The target is the efflux RND transporter periplasmic adaptor subunit from Chlorobiaceae.

Target sequence: MKHSLFLVSVGFFLLFSGCRGNKTETPEAGREPVTVQVESIMTVGSAVERDGRSVLLVPSSALFMRGQLEGVQIVDSESVLSIRWIRSGNVFGESVEVLSGLEAGERIVVPYDATAREGNTVTDKQ

Starting minibinder sequence: SAEEVRESVKEYIEYLKENGGKEEDILFLEALLEEIEENMDNSTEEDVKNMRDVFLHVVRELQ

This is the structural model for those sequences.
Amino acid sequence: MKHSLFLVSVGFFLLFSGCRGNKTETPEAGREPVTVQVESIMTVGSAVERDGRSVLLVPSSALFMRGQLEGVQIVDSESVLSIRWIRSGNVFGESVEVLSGLEAGERIVVPYDATAREGNTVTDKQ
Amino acid sequence: SAEEVRESVKEYIEYLKENGGKEEDILFLEALLEEIEENMDNSTEEDVKNMRDVFLHVVRELQ
């Protein structure tokens, strides 16, 4: 009967413990907000006059492309990032005109940060 | 609604294909349609407004 069989069982149990190390966290992505530190968060300024029309300008570096779509990363009042699709227009120095999709007073990540994802909480390095 | 925007985009794509629309415009609108369809169940009113505004801007550019 029996002590030898129980010793084998104890050894086997230790293997399970090793495999189960620190796995209390769930593998689901996006379940817990990740905080990402971005270079800066800019408030979109009021439209300025260029060439006889009112244009909304953002730094060109804030724009990203996903296939044929272009967008910016907006930050809401609770510091949560989401993607906003836009139509861009003319380039004015290091800024670009936003024709549609964005309004003055909104906050955007500058420059675009590929490590920050929708649903992340974002802070700037200031 | 997201469904109304989706149907409007689909109809405009068909219009462009039948009327010699530029490939780049069709490809852009097909990408927009794909984004709308992928997010149909999770679209907020803000998302729907965003997609509609971008779509309507394209329509105005081409008229």

Every structure and outcome here is a computed prediction, with no measured affinity behind it.

What happens when the starting binder takes F28L and V54L together? The mutant ranks far worse, and the starting design remains the incumbent, the best so far. In that design, F28 on binder helix 2 lies against target Q68, L69 and R87, while V54 on helix 3 meets target W85, I86 and R87. The mutant cannot be placed reliably on the target. Losing a broad ring could leave a gap, and lengthening the valine could cause crowding, but the two effects cannot be separated.

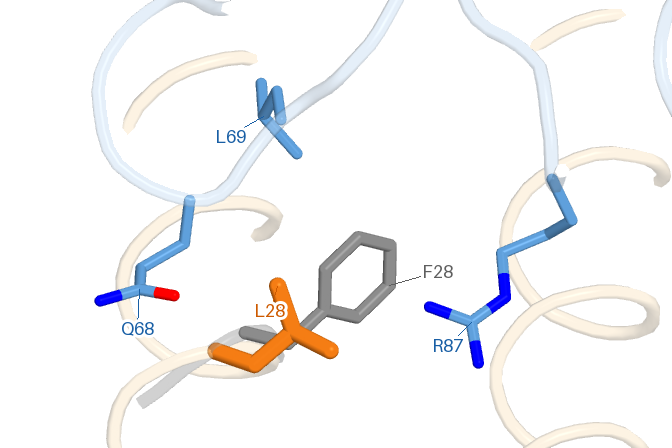
F28L beside target Q68, L69 and R87, with the old side chain gray, the new one orange and target residues blue. In every panel, a dashed line is a polar contact in that particular model; the text follows the consensus of the predictions, so the two can differ.

How does S43A, in a binder loop, affect the design? It ranks about the same and is not kept. Neither serine nor alanine makes a lasting contact with the target, which may be why the hydroxyl is dispensable. Elsewhere, binder F28 loses touch with target Q68, and binder M51 with target W85, at no evident cost.

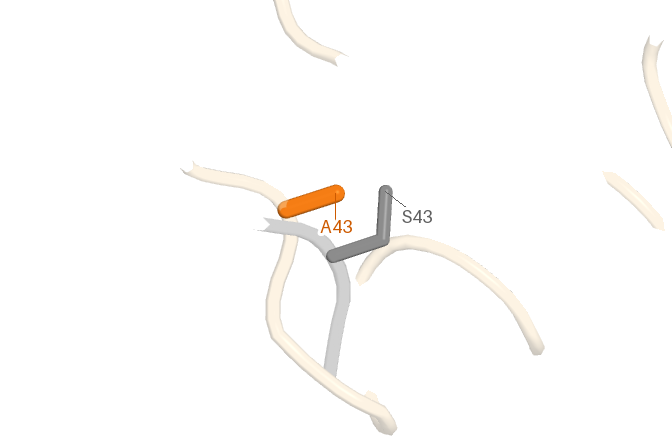
S43A, with no target residue near enough to be drawn.

What comes of pairing E35P on helix 2 with M51L on helix 3? The modelled interface deteriorates sharply, so the incumbent stays. Binder E35 forms a salt bridge with target R66 and rests on L69 and W85. Proline keeps those last two contacts, while binder E38 takes over the bridge. Leucine at binder position 51 still meets target W85, but binder V54 loses target R87. Proline lacks the backbone NH needed for helical hydrogen bonding, so a distorted helix is a plausible cause, though M51L may contribute.

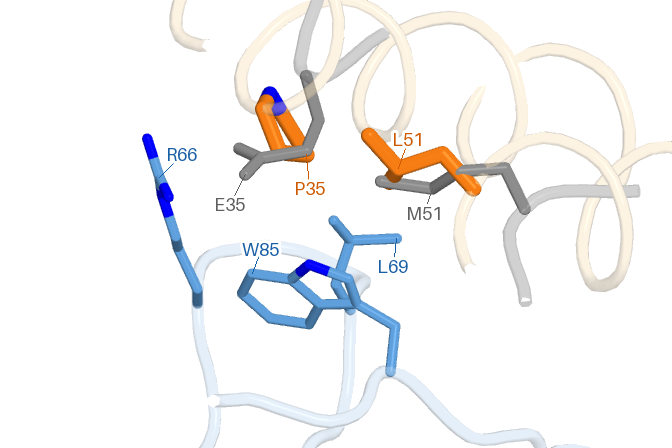
E35P and M51L with target R66, L69 and W85.

Does L56M, on helix 3, make a difference? The mutation is computed to be favorable, and this mutant becomes the incumbent. Neither leucine nor methionine holds a steady contact with the target here, so the contacts do not explain the gain. The more flexible methionine might settle better within the binder itself.

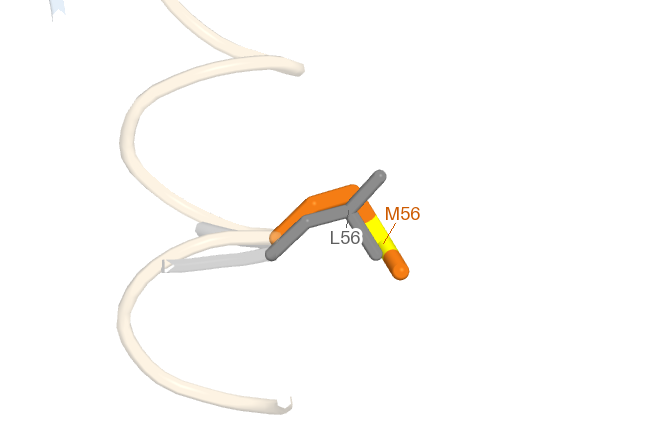
L56M, with no target residue within drawing range.

With M56 in place, what does the loop mutation N42S do? It is predicted to be tolerated, with no real change in rank, and the incumbent is retained. One small polar side chain replaces another, and neither engages the target consistently, which fits a position with little part in recognition.

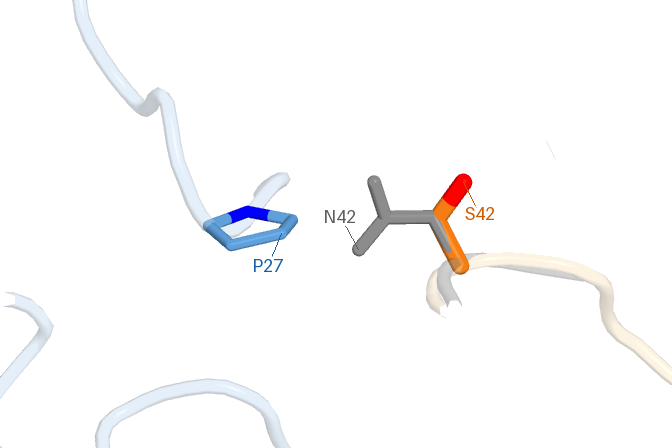
N42S, shown with target P27.

How does the binder fare with two glutamines, F28Q and H57Q? The pair is predicted to be severely damaging and is dropped. In the incumbent, F28 covers target L69 and R87, and H57 on helix 3 sits against target R87, L99 and S100. No dependable bound arrangement emerges for the mutant. Flat rings often pack well against arginine, and replacing both with flexible amides may deprive target R87 of that support, although the share of each mutation is unknown.

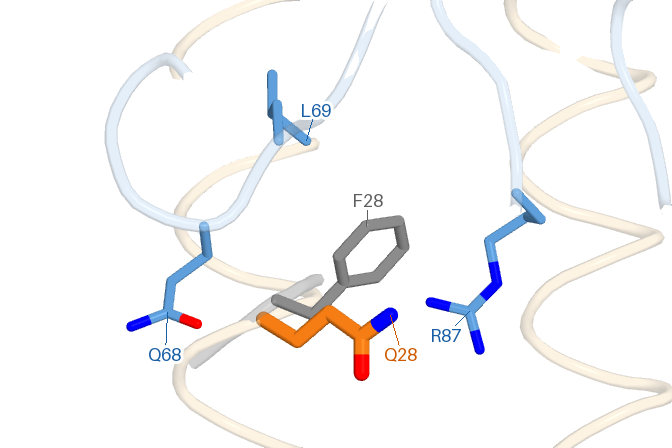
F28Q with target Q68, L69 and R87.

What is the effect of L32F on helix 2? This mutant is far inferior by the score, and leucine stays. Binder L32 makes a hydrophobic contact with target L69, whereas the phenylalanine mutant has no trustworthy placement from which to read contacts. Since both side chains are nonpolar, the likely difficulty is the size or shape of the ring.

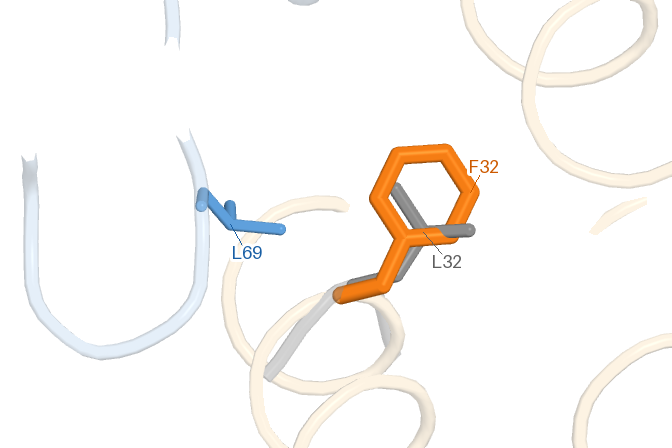
L32F next to target L69.

And what of A31G, one position earlier? It ranks worse and is set aside. The methyl group of binder A31 rests on target L69, while glycine only grazes Q68 and L69. Binder H57 also loses its packing against target R87. Removing the methyl probably costs a small, snug contact, and glycine may loosen the helix as well.

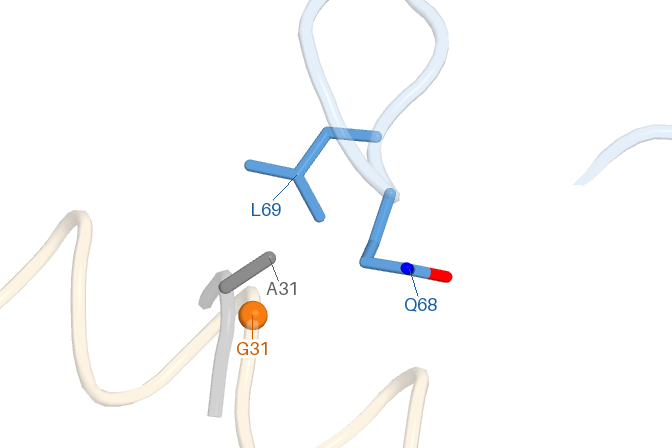
A31G with target Q68 and L69.

Where does E35F leave the design? The ranking is essentially unchanged, and the incumbent keeps its glutamate. Phenylalanine gives up the salt bridge to target R66 but still lies against target L69 and W85. Binder L32 and M51 lose their respective contacts with those two residues. Either the bridge is dispensable or the ring compensates for it. This suggests that the earlier result with E35P and M51L reflects more than the loss of a charge.

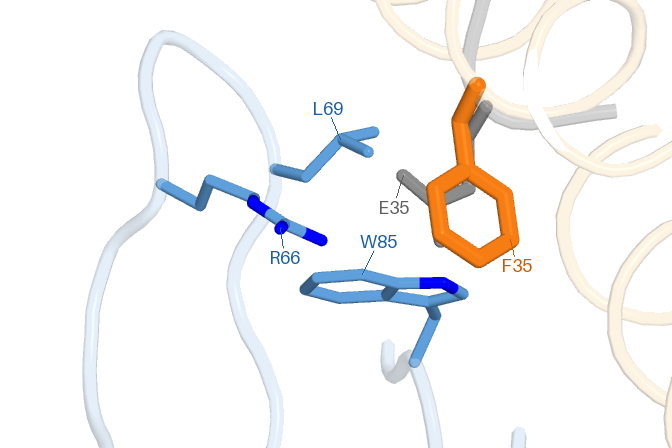
E35F with target R66, L69 and W85.

What follows from H57L alone? The modelled interface deteriorates greatly, and histidine is retained. Leucine touches the same target residues, R87, L99 and S100, so the list of neighbors does not account for the drop. Histidine offers a flat ring and nitrogens capable of hydrogen bonding, which may suit a site bordered by arginine and serine better than a branched hydrocarbon does.

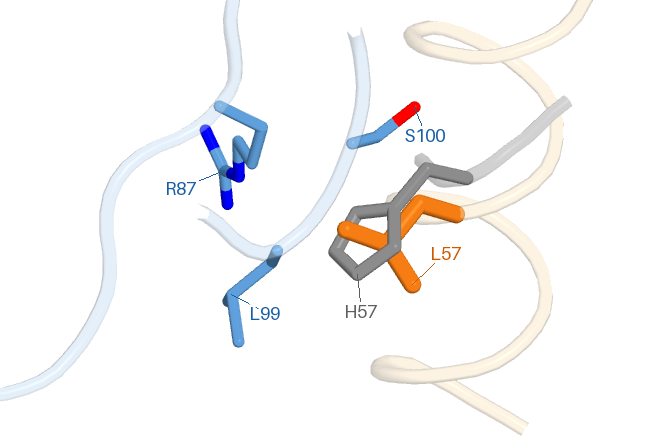
H57L among target R87, L99 and S100.

How do F28L and V54W behave in combination? They are computed to be strongly unfavorable, and neither is carried forward. The incumbent sets F28 against target L69 and R87, and V54 against target W85, I86 and R87. The mutant's position on the target is too uncertain to describe. Tryptophan may be much too large for the valine's site, but both mutants that enlarge V54 so far also carry F28L, which could by itself explain their results.

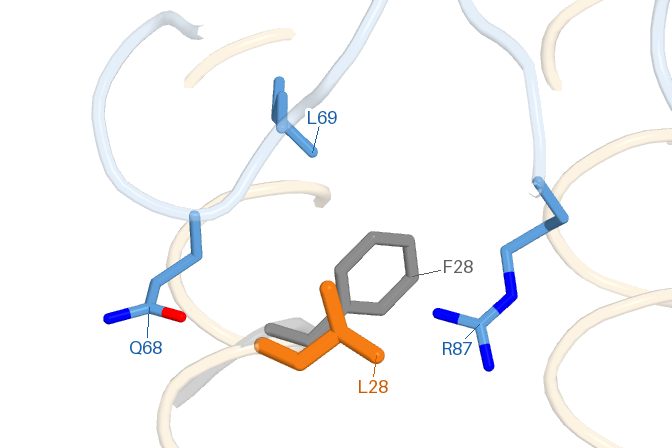
F28L with target Q68, L69 and R87.

What does E46Y do on helix 3? The mutant ranks far below the incumbent and is discarded. Binder E46 forms a salt bridge with target R84, whereas tyrosine finds no steady partner. Farther along the helix, binder D53 loses its backbone hydrogen bond to target S100, and binder H57 no longer packs against target R87. The charge pair may therefore help hold the whole helix in position. It appears harder to replace with an aromatic residue than the bridge made by binder E35.

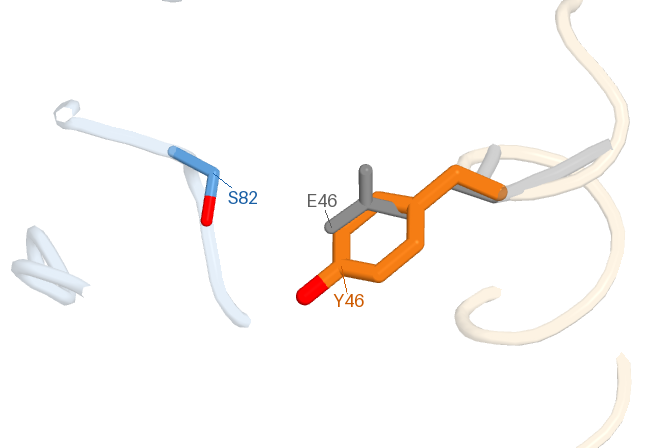
E46Y, shown with target S82.

How does the design respond to Y12M on helix 1? The mutation is predicted to be advantageous and joins L56M in a new incumbent. Neither the tyrosine nor the methionine touches the target in any sustained way, leaving the gain unexplained by contacts. An effect on how the binder's helices fit together is possible.

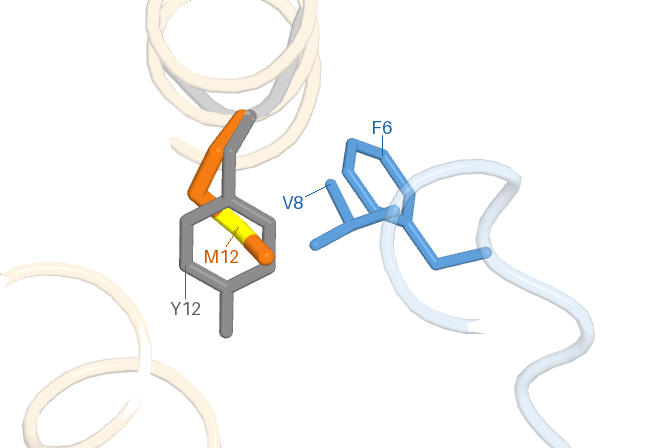
Y12M, shown with target F6 and V8.

What results when A31L accompanies V54I? The mutant is inferior by a wide margin, so the incumbent stands. Binder A31 sits against target L69, and V54 now meets target I86 and R87. With both enlarged, the model finds no convincing way to dock the binder. These closely apposed positions may have little spare room, though neither mutation is tested alone.

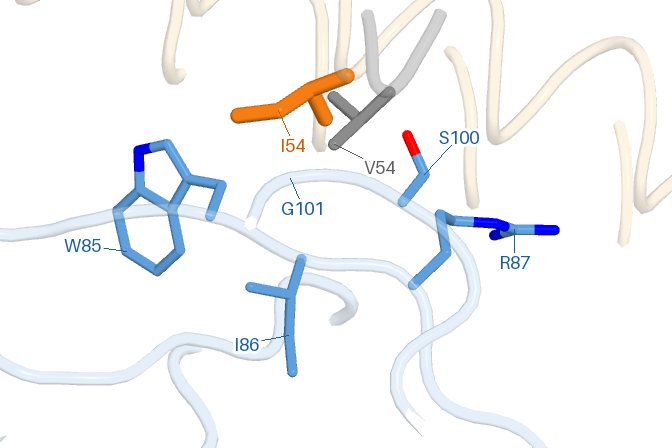
V54I with target W85, I86, R87, S100 and G101.

What do E4V on helix 1 and M51Y on helix 3 do together? The modelled interface improves greatly, and both mutations pass into the incumbent. Binder position 4 has no stable target contact before or after. At position 51, tyrosine takes over from methionine against target W85, while binder L32 slips from its packing on target L69. Aromatic packing between tyrosine and tryptophan is an appealing explanation, but an indirect benefit from E4V cannot be excluded, so the credit belongs to the pair.

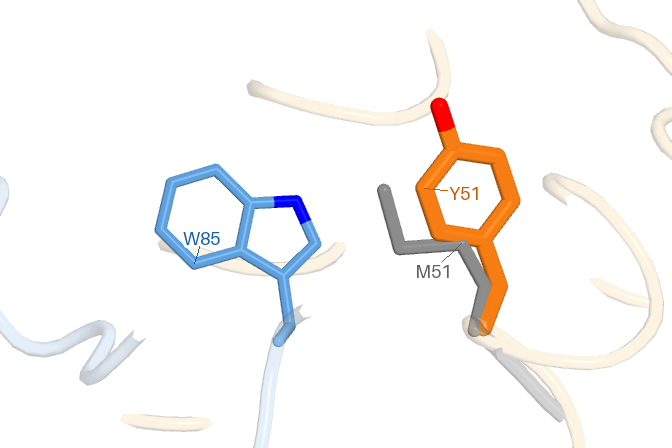
M51Y beside target W85.

How does L32F fare in this background? It ranks worse and is not adopted. Binder L32 now only brushes target L69, and phenylalanine makes fuller contact there, while binder V58 gains a contact with target R87. However, binder Y51 comes away from target W85, and binder H57 loses a hydrogen bond to target R87. The larger ring seems to gain local packing at the expense of the fit along helix 3, consistent with its poor showing earlier.

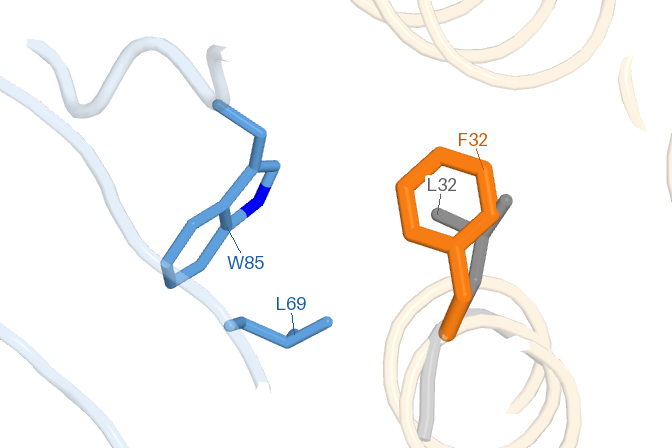
L32F with target L69 and W85.

The best design overall carries E4V, Y12M, M51Y and L56M. It ranks far better than the start, and its interface is predicted with confidence.

Final sequence: SAEVVRESVKEMIEYLKENGGKEEDILFLEALLEEIEENMDNSTEEDVKNYRDVFMHVVRELQ

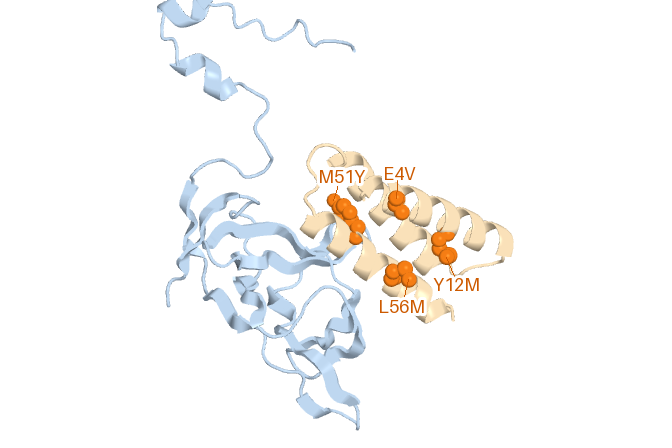
The final complex, with the target pale blue, the binder pale orange and the side chains that differ from the start as orange spheres.

Against this target, the predictions favor a binder that lays two helices across a surface made mostly of strands. On helix 2, they favor an aromatic F28 against target L69 and R87 and a small A31 against target Q68 and L69, with leucine preferred to phenylalanine at position 32. The case for F28 rests on double mutants only. Binder L27 also meets target Q68 but is never varied. Position 35 is more permissive: glutamate, which pairs with target R66, and phenylalanine rank alike, and both lie against target L69 and W85.

On helix 3, the predictions favor an acidic E46 facing target R84 and a histidine at 57, which hydrogen bonds to target R87 and nestles against L99 and S100. Between them, a compact V54 over target I86 and R87 and an aromatic Y51 on target W85 are supported by paired mutations alone. Two untested binder residues add hydrogen bonds: N50 to the backbone of target W85, and D53 through a backbone bond with target S100. Away from the interface, methionines at binder positions 12 and 56 are favored for reasons the contacts do not reveal, and V4 is favored in company with Y51.

The changes to avoid, by these predictions, are glycine at binder position 31, phenylalanine at 32, tyrosine at 46 and leucine at 57. Combinations that remove the ring at 28, enlarge the small residues at 31 and 54, or put proline into helix 2 are also expected to weaken binding.